# Mutating a minibinder against a Deinococcus DUF7662 protein

The starting design is a 63-residue minibinder that lies against a DUF7662 domain-containing protein from Deinococcus. All structures and binding effects described here are computed, not measured.

Target sequence: MLLLDMKKTSIRISDGEQEFSYLVSSEVAGMLIRQLNDAVFPSPISGEEASRKFDFNQIRPRYRELARHLYGREEETFCMTFSQIEDIIGKSLPASARKYNAWWANTRSHPYSAAWLDIGRRTCELDLGEETVVFQKK

Starting design: SYFDPELTETVYLELEDDEGNPIYVEIVYPKGLSEEEVEMLQNLGYYLAEQFIEWLARRRAAQ

Computed backbone of the complex, before any changes:
Amino acid sequence: MLLLDMKKTSIRISDGEQEFSYLVSSEVAGMLIRQLNDAVFPSPISGEEASRKFDFNQIRPRYRELARHLYGREEETFCMTFSQIEDIIGKSLPASARKYNAWWANTRSHPYSAAWLDIGRRTCELDLGEETVVFQKK
Amino acid sequence: SYFDPELTETVYLELEDDEGNPIYVEIVYPKGLSEEEVEMLQNLGYYLAEQFIEWLARRRAAQ
Repeated sequence: MLLLDMKKTSIRISDGEQEFSYLVSSEVAGMLIRQLNDAVFPSPISGEEASRKFDFNQIRPRYRELARHLYGREEETFCMTFSQIEDIIGKSLPASARKYNAWWANTRSHPYSAAWLDIGRRTCELDLGEETVVFQKK
Repeated sequence: SYFDPELTETVYLELEDDEGNPIYVEIVYPKGLSEEEVEMLQNLGYYLAEQFIEWLARRRAAQ
């Protein structure tokens, strides 16, 4: 049986015209993920950076208005529906946001997560069935 | 595909580039991974997709 000896993972990324394709062992994939998680969660930047006004231009345009909204909230924690989030950004969330917990993960390996991580919040209490997520201050 | 569908699982992810165009990710991995391991693969997929999006943006800027 071929696959008993080939513990490999295939990852293909495409826009329909161009494609990147990767074939990696599960062990190597795990090592890469660990290194990415370490690199994405540096120690908090010095207090000087924490006191600066936030520059929303560093947030991807699609999620910039979400970041503005979250930054302006004073609550320690609050819940939002996916529909409320879509109303703020003016566009639908990707299908993965409604299918996979991982889309909402608090990891900078997901560049769009900067919309909540960089403004000082984390997601928690995700409920895909009710289509809700809680944003809490870090 | 080199993968036996009886021994592997597939997950599909979708992202969008900065212009709103869909970006598709397919991850095929061996059955029997833990929930944590599958989440780690999805995180890797999202990271690689962002590299792809950055590559696309650079191509467009160069044209």

The binder's second strand pairs with a target strand through backbone hydrogen bonds to S10, R12 and S14. Its helix covers target I11, I13, F20 and I33 and reaches the loop carrying H110 and P111, while its first strand runs past target Y100 and R62. Each mutant is made from and compared with the parent, the best design so far.

## E50L and E54R

Helix residue E50 forms a salt bridge with target R60 and rests against P111; E54 has no steady partner. The mutant is expected to be a stronger binder and becomes the parent.

L50 gives up the salt bridge but stays on target P111, which binder L15 now also touches. R54 makes no steady contact. Leucine may suit the nonpolar proline ring better, although the two mutations cannot be separated.

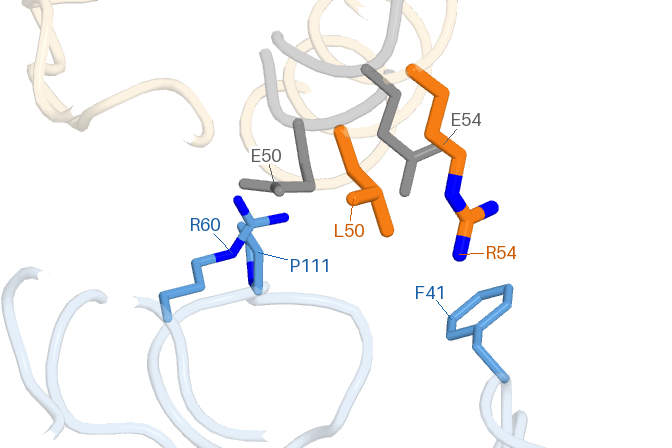
E50L and E54R near target F41, R60 and P111, with old side chains gray, new ones orange and target residues blue. These views use one predicted model apiece and draw its polar contacts as dashes; a bond that most other predictions lack is treated as absent in the text.

## D18M and V28S

Loop residue D18 pairs with the charge of target R60, and V28 bonds backbone to backbone with target S10. Weaker binding is expected, so the parent stays.

S28 preserves the strand pairing, but M18 finds no partner, and binder N43 loses its hydrogen bond to target H110. The missing salt bridge could be responsible, as could serine's lower preference for strands.

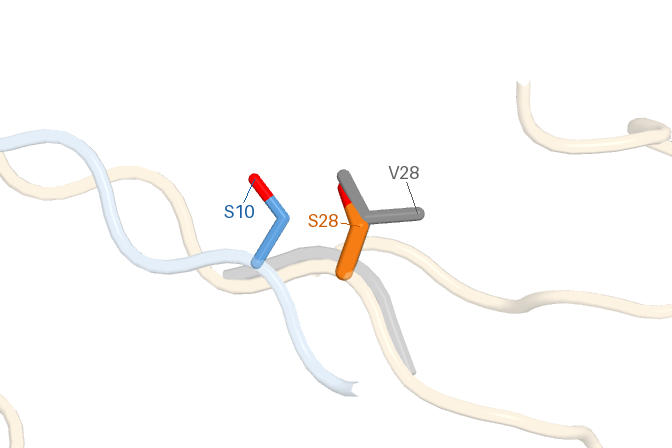
V28S beside target S10, with the old binder laid onto the new pose.

## F52M

From the helix, F52 nestles among target I13, S14, D15, Q18, E19 and F20. Methionine here is expected to give a weaker binder and is dropped.

The mutant cannot be placed reliably on the target, so its contacts are unknown. A flexible chain may fill this site less well than a flat ring.

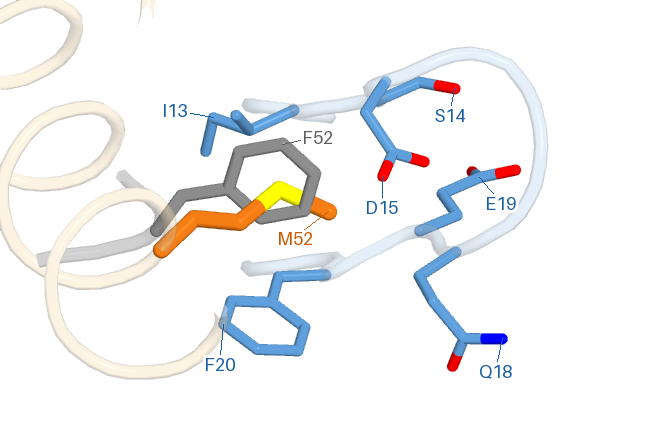
F52M among target I13, S14, D15, Q18, E19 and F20.

## Y24F, Q42I and N43W

Y24 pairs with the backbone of target S14. On the helix, Q42 touches target Y100 and A102, and N43 hydrogen-bonds to target H110. The expected result is a stronger binder, and all three mutations carry forward.

F24 and I42 retain the old contacts. W43 spreads across target I33, L36, N37, T107 and H110, with a backbone hydrogen bond to H110, while binder E39 gains target Y100 and N101. Burial of the large indole ring is a plausible explanation, though it is never tested alone.

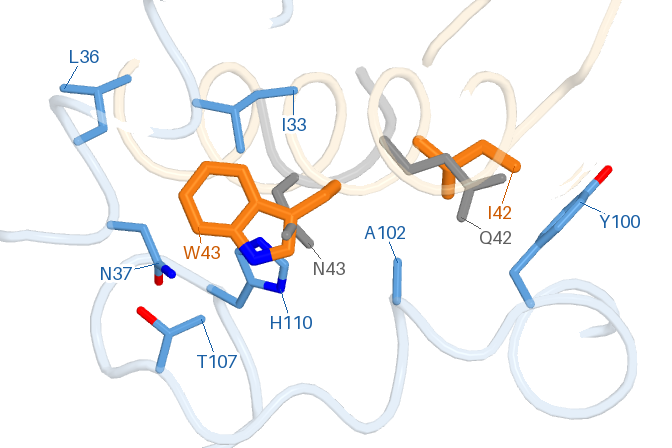
N43W and Q42I with target I33, L36, N37, Y100, A102, T107 and H110.

## P30A and I53Q

P30, on the second strand, leans on target K7, and helix residue I53 meets target P111. This pair is expected to weaken binding and is set aside.

A30 only grazes target M6 and K8, while Q53 trades P111 for a hydrogen bond to target R60. New polar bonds, including one from binder R59 to target Q18, apparently fail to repay the lost packing.

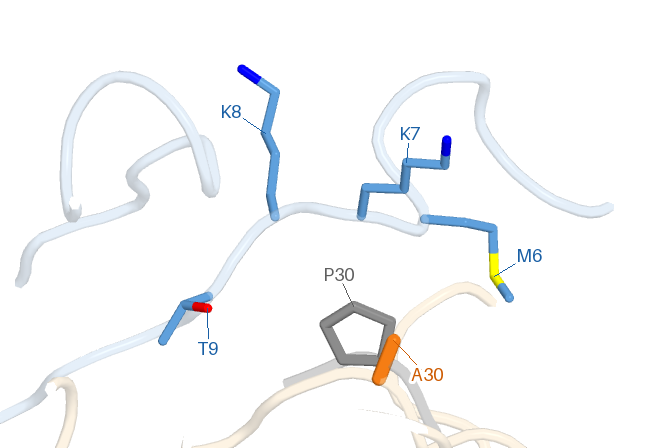
P30A near target M6, K7, K8 and T9.

## L48P, L50I and F52Y

L48 sits against target I11 and Y22, L50 covers target S109 to P111, and F52 occupies the site between target I13 and F20. A far weaker binder is expected, and the parent stands.

No dependable pose emerges. Proline probably disrupts the helix, but isoleucine's branching or tyrosine's hydroxyl could also contribute.

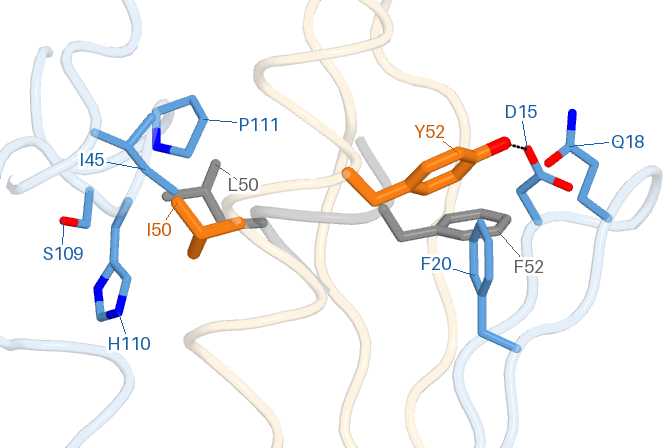
F52Y and L50I with target D15, Q18, F20, I45, S109, H110 and P111.

## F3L

F3, in the binder's opening loop, touches target S10. The mutant is expected to bind more weakly, so phenylalanine remains.

L3 still reaches target S10 and adds K8, so the contacts do not explain the decline.

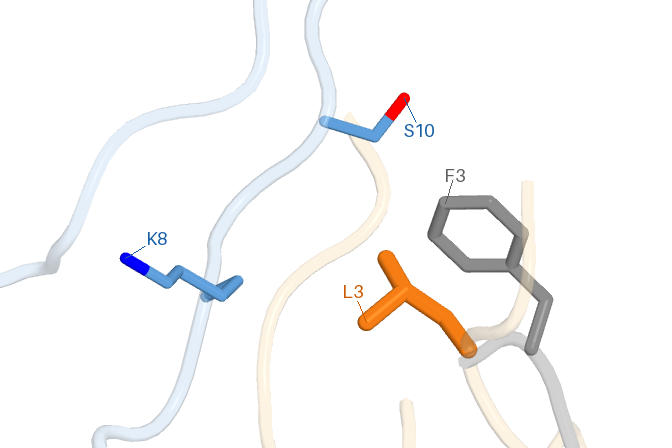
F3L beside target K8 and S10.

## L7E, L15Y and Y46R

L7 contacts target M6, and L15 lies on target P111 and Y112. Helix residue Y46 hydrogen-bonds to target S96 and fits against A102, W103, H110 and P111. Binding is expected to be much weaker, and none of the mutations is kept.

The binder shifts, leaving all three new residues without steady partners, and its first strand loses contacts with target Y100 and R62. Putting charges where nonpolar surfaces had packed may be what unseats it.

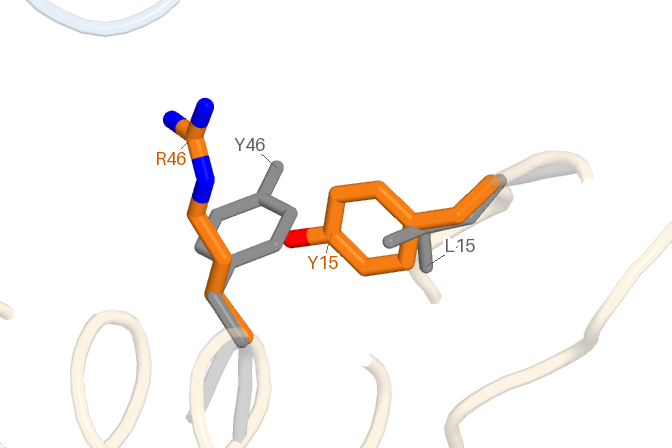
Y46R and L15Y, with the old binder laid onto the new pose and no target residue near enough to draw.

## P30Y

The binder's P30 rests against K7 in a target loop. With tyrosine, the design is expected to be a stronger binder, making it the new parent.

Y30 touches the same lysine, so the contacts offer no clear reason. A broad ring might cover more of lysine's hydrocarbon stem, consistent with the small alanine losing that contact.

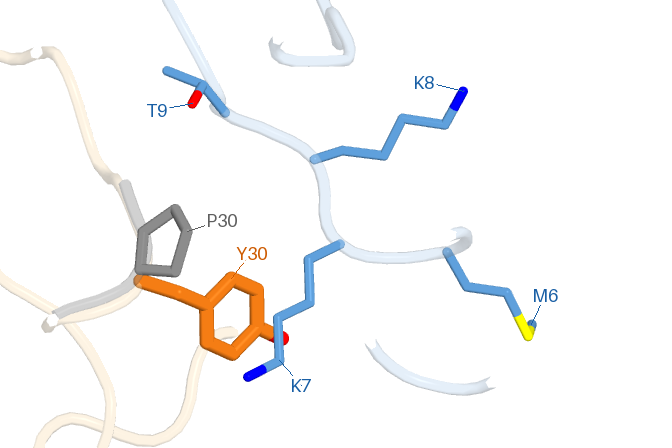
P30Y near target M6, K7, K8 and T9.

## I27Q, L48V and L50H

I27 and L48 converge on target I11, with L48 also touching target Y22, while L50 lies along target S109 to P111. The mutant is expected to be a much weaker binder and is discarded.

Its placement is uncertain. Making two nonpolar side chains polar and shortening another probably erodes the hydrophobic center of the interface.

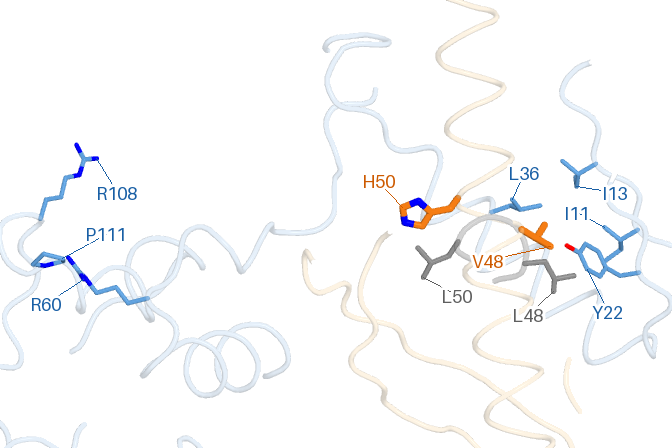
L48V and L50H with target I11, I13, Y22, L36, R60, R108 and P111.

## E14P, E16K and I53H

On the first strand, E14 brushes target P94, and E16 makes a salt bridge to target R62 and a backbone hydrogen bond to Y112. I53 touches target P111. Expected binding falls sharply, leaving the parent in place.

The pose moves: P14 and H53 lack steady contacts, K16 just skims target I45, and binder L15 leaves target P111 and Y112. Proline may distort the strand, and lysine would likely repel target R62.

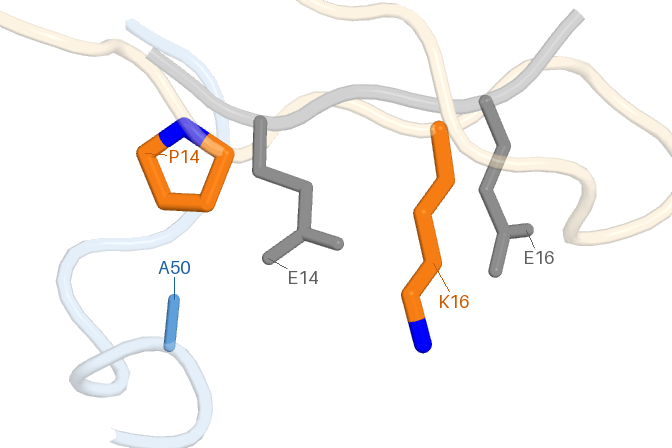
E16K and E14P near target A50, with the old binder laid onto the new pose.

## I23V and R59K

Strand residue I23 lightly touches target I13, S14 and D15, and R59, late in the helix, lies against target Q18. Together the mutations are expected to make a weaker binder, so neither is adopted.

V23 keeps the light contacts and K59 hydrogen-bonds to target Q18. The cost may lie elsewhere, as binder D17 approaches the like-charged target D15 and binder I53 slips off target P111.

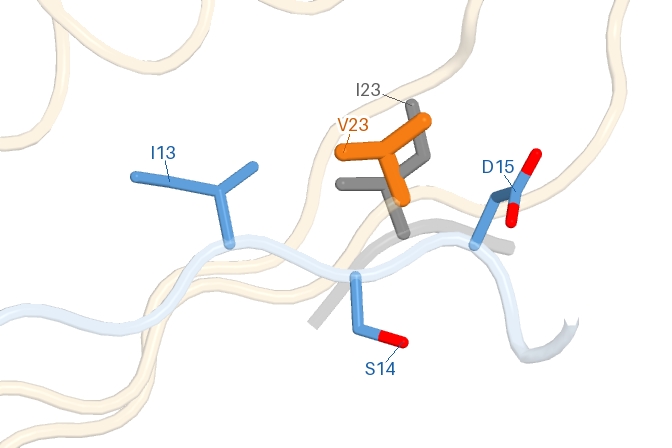
I23V beside target I13, S14 and D15.

## V11T and A57E

V11, on the first strand, sits against target Y100, while helix residue A57 has no steady contact. Stronger binding is expected, and this mutant takes over as parent.

T11 hydrogen-bonds to target Y100, E57 forms a salt bridge with target R60, and binder D18 gains target P61. Either mutation could help: threonine adds a hydroxyl while keeping valine's shape, and glutamate complements a positively charged loop.

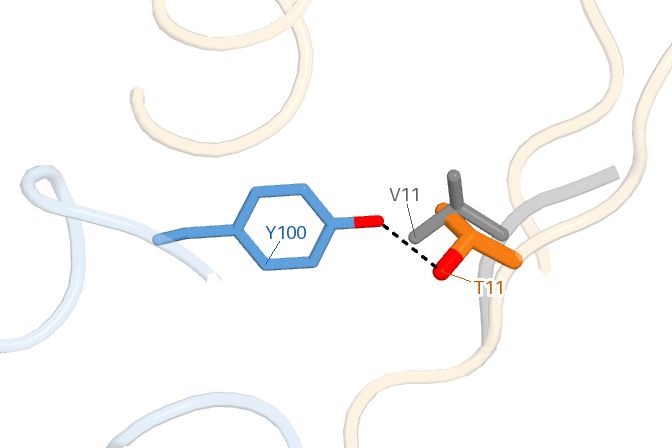
V11T beside target Y100.

## I53V

I53 extends from the helix to target P111. Valine is expected to weaken binding, so isoleucine stays.

One carbon smaller, V53 loses the proline and only brushes target R60. Reaching P111 seems to matter, which fits the glutamine and histidine mutants as well.

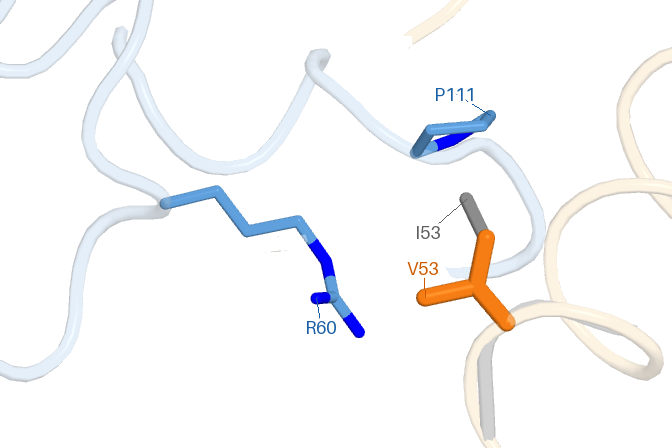
I53V with target R60 and P111.

## L13Y and L50F

L13 has a glancing contact with target S96, and L50 spans target S109, H110 and P111. This mutant is expected to be a far weaker binder and goes no further.

Y13 settles against target S96 and Y100, and F50 against target P111 and Y112. Binder L15 loses those last two partners, and binder T11 loses its hydrogen bond. The larger rings may crowd out their neighbors' interactions, despite new hydrogen bonds elsewhere.

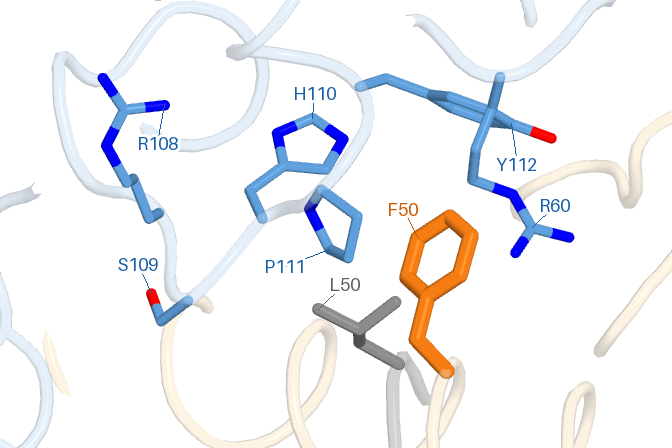
L50F with target R60, R108, S109, H110, P111 and Y112.

## L41I

Helix residue L41 contacts target T9. Binding is expected to be about the same, and the parent is retained.

I41 also meets target T9, suggesting that this spot accepts either shape.

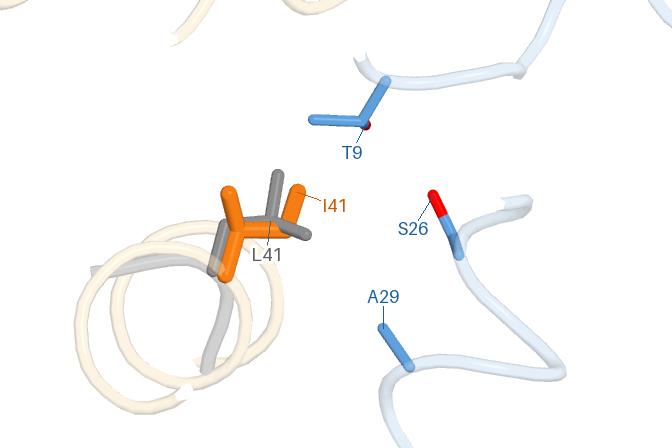
L41I near target T9, S26 and A29.

## The best design

The best design carries V11T, Y24F, P30Y, Q42I, N43W, E50L, E54R and A57E. It is expected to be a far stronger binder than the starting design, and its interface is predicted with confidence.

Final sequence: SYFDPELTETTYLELEDDEGNPIFVEIVYYKGLSEEEVEMLIWLGYYLALQFIRWLERRRAAQ

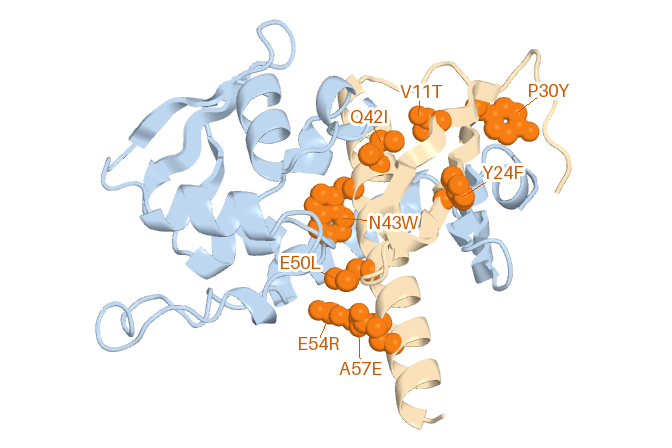
The whole final complex, with the target pale blue, the binder pale orange and side chains that differ from the start as orange spheres.

## What this target wants from a binder

The predictions favor a strand that pairs with target S10 to S14 through binder positions 24, 26 and 28, next to a largely hydrophobic helix face. Binder I27, L44 and L48 cover target I11, and phenylalanine at 52 fills the site beside target F20. Around the target's H110 and P111 loop, the favored set is aromatic W43 and Y46 with aliphatic L15, L50 and I53.

At the edges, the predictions favor aromatic rings at binder positions 3 and 30, a hydroxyl at 11 for target Y100, and acids at 16, 18 and 57 facing target R60 and R62. Only the preferences for F3, Y30, F52 and I53 rest on single mutations; the others are inferred from combinations and contacts.

The predictions argue against shrinking binder I53 or removing the ring at 52. More tentatively, they disfavor proline at 14 or 48, a positive charge at 16, rings at 50, and polar replacements in the hydrophobic center.